# Mutating a nanobody against an ArnR1-like winged helix-turn-helix protein

The starting design was a nanobody (VHH) that sat on a largely helical patch of an ArnR1-like winged helix-turn-helix domain-containing protein.

Target sequence: MRRKKRSSIQIVISILEGCRSGVKKTKLLYVTNLSSRPFYKYMKVLEESGLIYFEPSTREYILAPKGRNVLEKSKRYLELLEQLDKIRPDITDLIDRVKEDKRKGK

Starting nanobody: QVQLQESGGGLVQPGGSLRLSCAASGSISSIDVTGWYRQVPGKERELVATIDSDGDKLFADSARGRFTISRGNAKNTVYLQMNNLKPEDTAVYYCWSMIDYPSDPDTWGQGTQVTVSS

Numbering is sequential along each chain, and residues are the nanobody's unless marked as the target's. Aspartates in all three CDRs formed salt bridges with a basic cluster, target K24, K25 and R59. L47, L58 and A60 gathered around target Y30, while M98 lay against target K25, L29 and Y40.

All structures and binding effects described here were computed, not measured. Each mutant was made from, and compared with, the best design so far, called the template.

## 1. V33I and Y101S

V33 in CDR1 rested on target T26, while Y101 in CDR3 had no consistent partner. Predicted binding was essentially unchanged, and the template stayed. The longer I33 also reached target K25, and S101 grazed target Y40, apparently adding too little to matter.

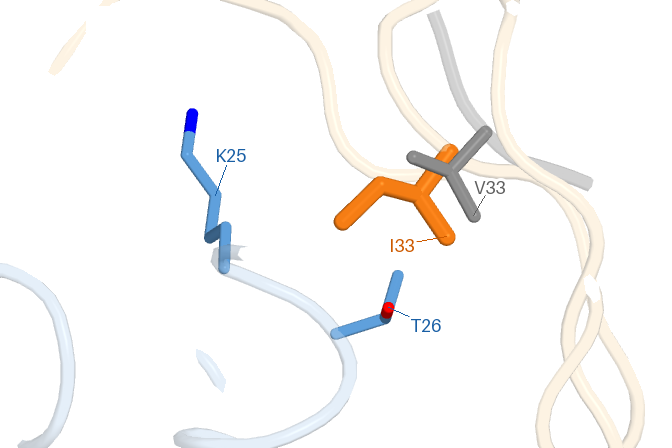
V33I beside target K25 and T26, with the old side chain gray, the new one orange and target residues blue. The close-ups each come from a single predicted structure, whose polar contacts are dashed; the text follows the consensus of the predictions, so the two can differ.

## 2. L58Y and D104S

L58 in CDR2 lay against target K27 and Y30; D104 in CDR3 made no lasting contact. The pair brought a large predicted gain and became the template.

Y58 extended to target T26, and S104 formed a backbone hydrogen bond with target S36. The pose shifted: D32 traded its salt bridge with target R59 for a hydrogen bond to target Y40, V33 moved from target T26 to target K25 and L29, and D61 lost its bond to target Y30. The broader aromatic side chain and the new CDR3 bond may both have helped.

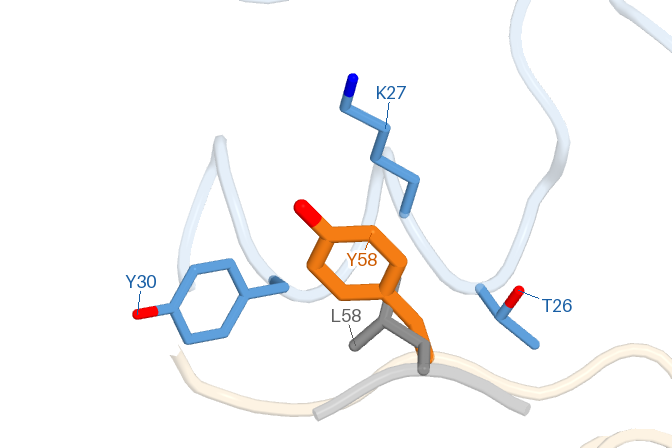
L58Y beside target T26, K27 and Y30.

## 3. D32F and D56N

D32 in CDR1 paired with target K25 and hydrogen-bonded to target Y40, while D56 in CDR2 formed salt bridges with target K24 and R59. A large predicted loss followed. The mutant could not be placed reliably, plausibly because two charges complementing the basic cluster had gone.

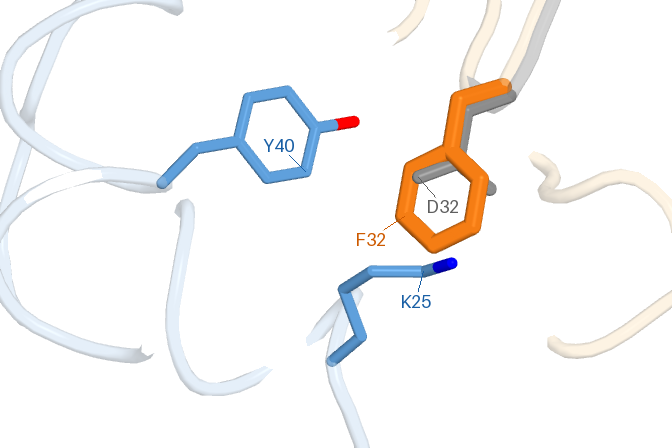
D32F overlaid on the template's pose, with target K25 and Y40.

## 4. D52S and S104W

D52 in CDR2 sat against target K25 and T26, and S104 had its backbone bond to target S36. The result was a predicted loss. S52 only brushed target T26, and W104 target S36, although D106 gained a hydrogen bond there. Serine may have underfilled its site, or tryptophan disturbed the loop.

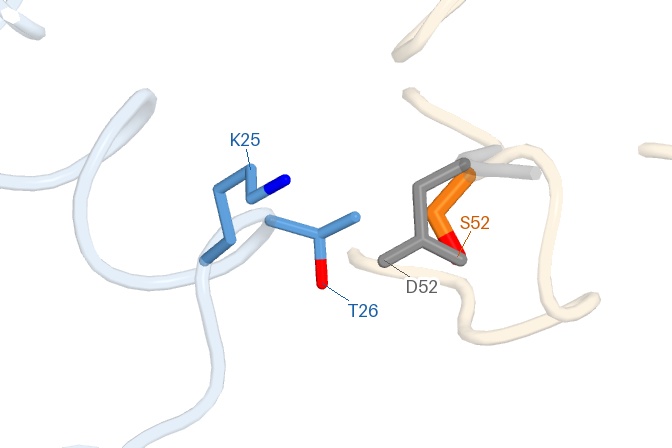
D52S beside target K25 and T26.

## 5. S103Q and D106S

In CDR3, S103 made a backbone hydrogen bond with target R37, while D106 lay along target S35 and S36, bonding to the latter's backbone. The predicted loss was large, and no dependable pose emerged. Serine may have been too short to replace the aspartate as an anchor.

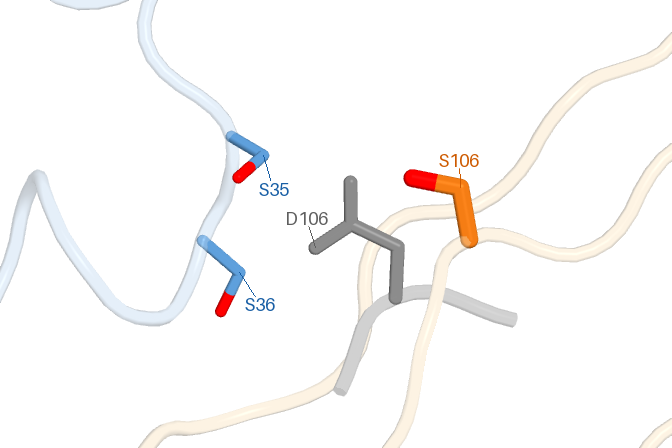
D106S beside target S35 and S36.

## 6. I99V and S103P

I99 in CDR3 lightly touched target S36 and Y40, and S103 had its backbone bond to target R37. This mutant gave a predicted gain and became the template. V99 kept the same light contacts, while P103 merely grazed target R37. The contacts do not explain the gain, though proline may have stiffened the loop favorably.

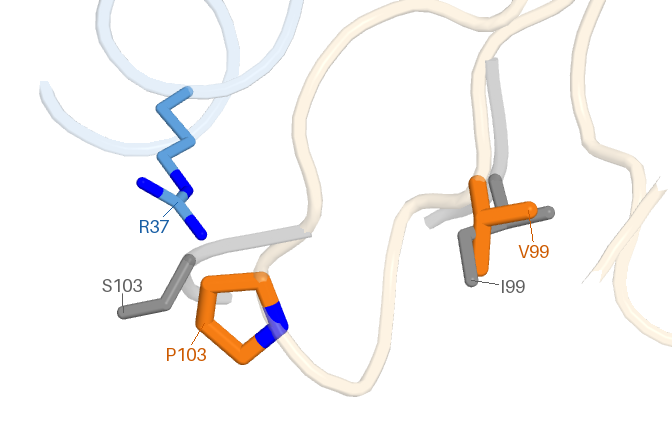
I99V and S103P with target R37.

## 7. P105R and D106S

P105 in CDR3 leaned on target R37, and D106 held target S35 and S36. Replacing both caused a large predicted loss, leaving the pose uncertain. A second setback involving D106S cast suspicion on that mutation, although an arginine near target R37 could also have been repelled.

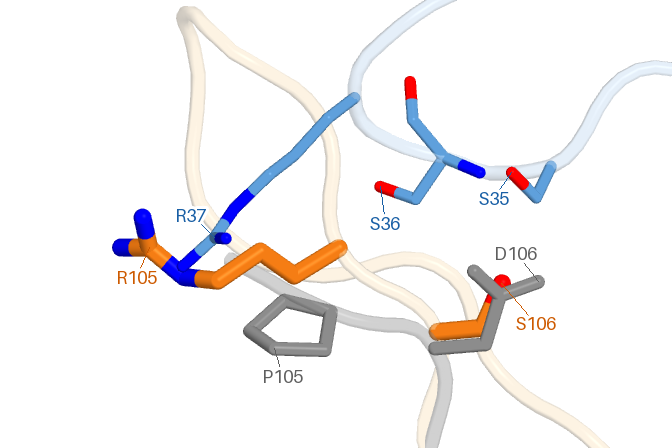
D106S and P105R overlaid on the template's pose, with target S35, S36 and R37.

## 8. V33I and W96K

V33 contacted target K25 and L29, while W96, at the base of CDR3, scarcely reached target L29. A predicted gain made this the new template. I33 kept the same partners, K96 brushed target L34 and S35, and M98 gained contact with target F39. Removing the bulky tryptophan may have let M98 settle in. V33I had been part of a neutral pair earlier, but in a different pose, so its share remained unclear.

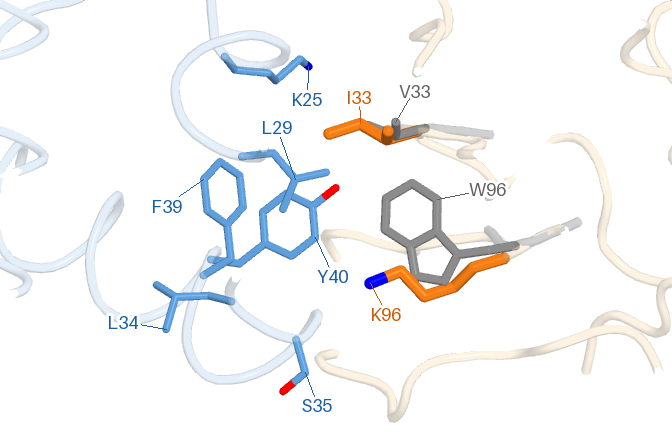
V33I and W96K with target K25, L29, L34, S35, F39 and Y40.

## 9. Y58L and D100Y

Y58 covered target T26, K27 and Y30, and D100 in CDR3 rested on target Y40. The mutant showed a predicted loss. Both new residues kept those partners, so the contacts offered no clear explanation; leucine may have fitted less closely than a flat ring.

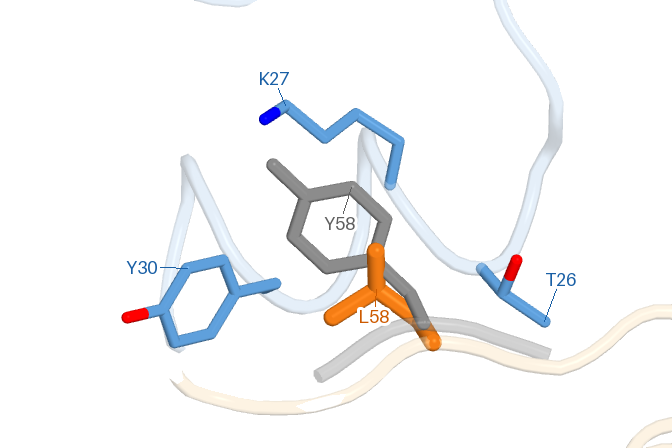
Y58L beside target T26, K27 and Y30.

## 10. Y58H and D106N

Y58 spanned target T26, K27 and Y30, while D106 touched target S35 and bonded to the backbone of target S36. The outcome was a predicted loss. H58 retained its neighbors, but N106 only skimmed target S35. S104 also lost its bond to target S36, and M98 left target F39, suggesting that CDR3 had loosened.

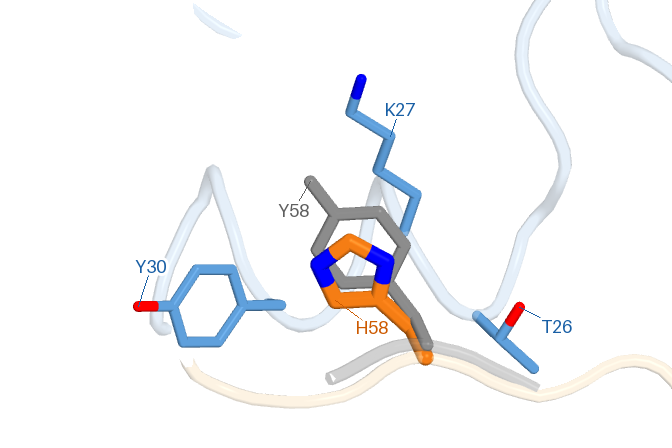
Y58H beside target T26, K27 and Y30.

## 11. I33S and M98G

I33 pressed on target K25 and L29, and M98 in CDR3 nestled among target L29, S36, F39 and Y40. There was a large predicted loss, with no trustworthy pose. Stripping both nonpolar side chains probably emptied the hydrophobic center of the interface.

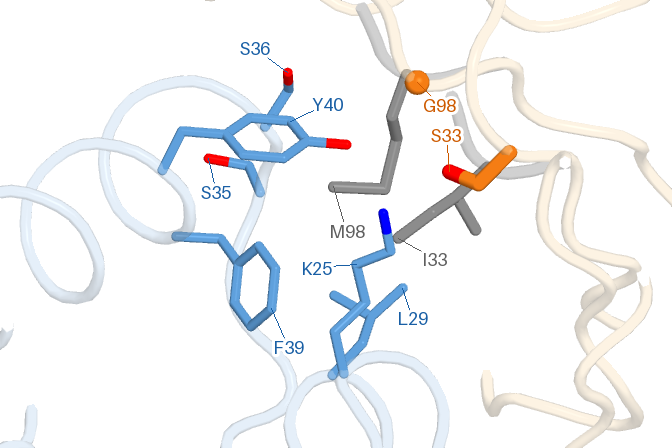
M98G and I33S overlaid on the template's pose, with target K25, L29, S35, S36, F39 and Y40.

## 12. D54Y and S104R

D54 in CDR2 lay against target R59, and S104 made its backbone bond with target S36. Predicted binding held level, so the template was kept. Y54 and R104 preserved both interactions, probably because neither required a particular side chain.

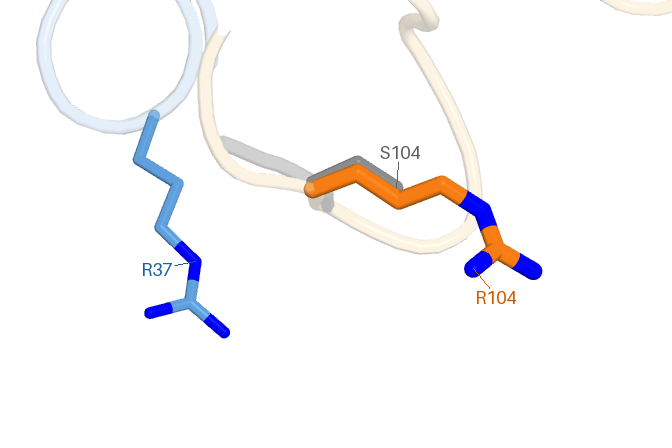
S104R beside target R37.

## 13. D32T and P103G

D32 joined target K25 by a salt bridge and target Y40 by a hydrogen bond; P103 grazed target R37. The pair produced a large predicted loss. T32 kept the hydrogen bond but not the salt bridge, and G103 still brushed target R37. M98 lost target F39 and Y40, and S104 its backbone bond. The missing charge, a floppier CDR3, or both could have been responsible.

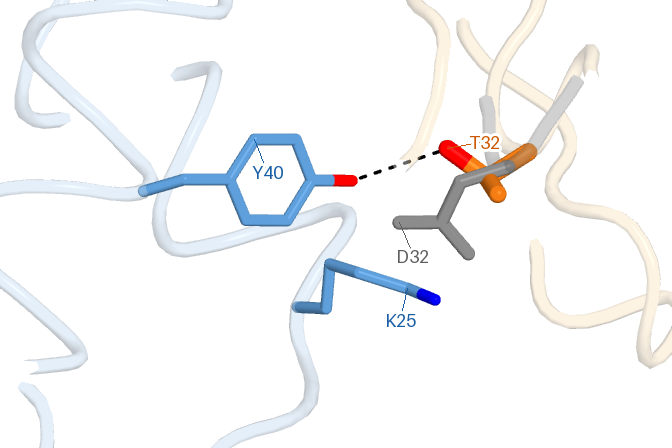
D32T beside target K25 and Y40.

## 14. D52F and D100E

D52 was tucked against target K25 and T26, and D100 against target Y40. The mutant suffered a large predicted loss, and its placement was unresolved. Phenylalanine may have crowded a site that suited a small acid, whereas D100E was chemically the milder change.

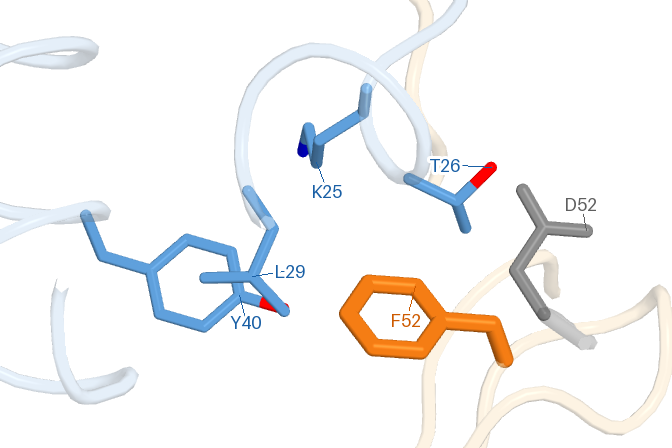
D52F with target K25, T26, L29 and Y40.

## 15. P103E and S104Q

P103 lightly touched target R37, next to the backbone bond between S104 and target S36. A predicted loss resulted. Both new residues only skimmed target R37, that bond disappeared, and M98 withdrew from target F39 and Y40. The resemblance to mutant 13 suggested that proline helped shape the loop.

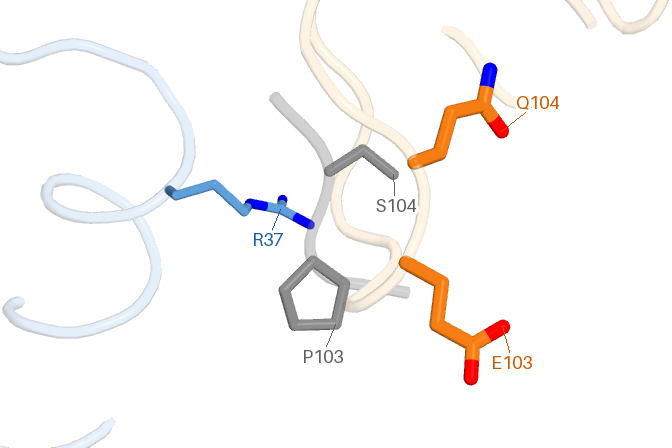
S104Q and P103E beside target R37.

## 16. D100E and S104G

D100 contacted target Y40, and S104 bonded to target S36. There was no appreciable predicted change, and the template stood. E100 and G104 maintained both interactions, while P103 settled onto target R37 and Y40. Tolerance of D100E here pointed to D52F as the likelier problem in mutant 14.

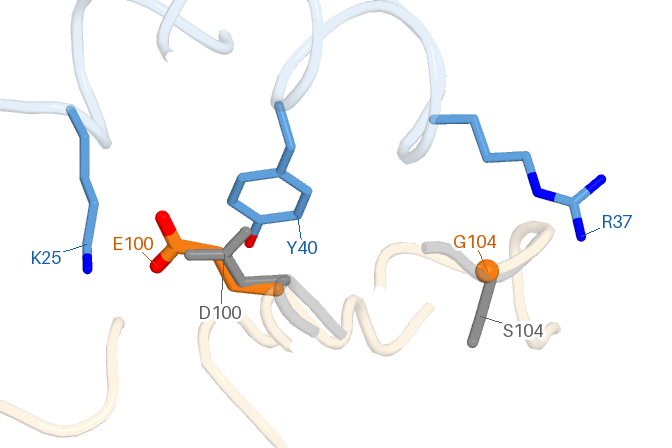
S104G and D100E with target K25, R37 and Y40.

## 17. I28T and Y58L

I28 in CDR1 had no regular target contact, whereas Y58 lay across target T26, K27 and Y30. The mutations led to a predicted loss. T28 remained unengaged and L58 kept the same partners. As in mutant 9, the missing ring was a plausible cause, though Y58L was never tested alone.

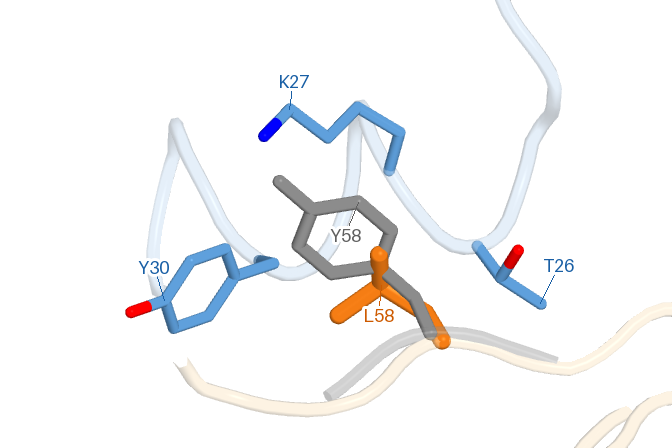
Y58L beside target T26, K27 and Y30.

## The best design and what the target wants

Mutant 8 was the best design, carrying V33I, L58Y, W96K, I99V, S103P and D104S. It showed a large predicted gain over the start and a confidently modelled interface.

Final nanobody: QVQLQESGGGLVQPGGSLRLSCAASGSISSIDITGWYRQVPGKERELVATIDSDGDKYFADSARGRFTISRGNAKNTVYLQMNNLKPEDTAVYYCKSMVDYPPSPDTWGQGTQVTVSS

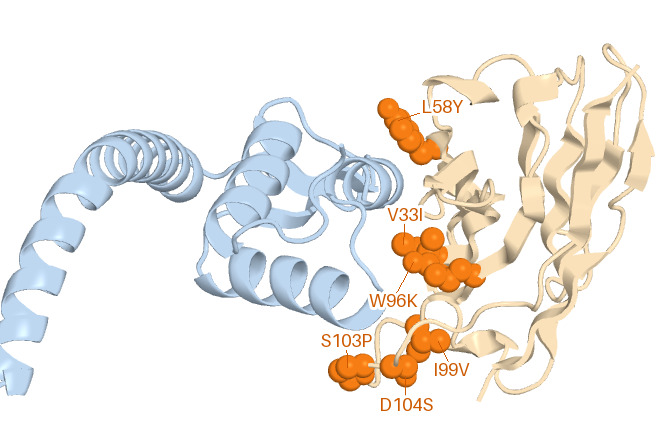
The final complex, with the target pale blue, the nanobody pale orange and side chains that differ from the start as orange spheres.

Because mutations came in pairs, preferences at single positions are inferred. The predictions favored acids facing the basic cluster, D32 for target K25 and D56 for target K24 and R59, with the compact D52 nearby. They favored a nonpolar center, with I33 and M98 on target L29 and M98 reaching target F39 and Y40, and a tyrosine at 58 joining framework L47 and A60 around target Y30. In CDR3, they favored proline at 103 and aspartate at 106 to bond with the backbone of target S36.

Positions 54, 100 and 104 accepted some variety where their contacts survived. The predictions argued against removing the key acids, putting a bulky ring at 52, shrinking 33 and 98 together, or replacing Y58 or P103.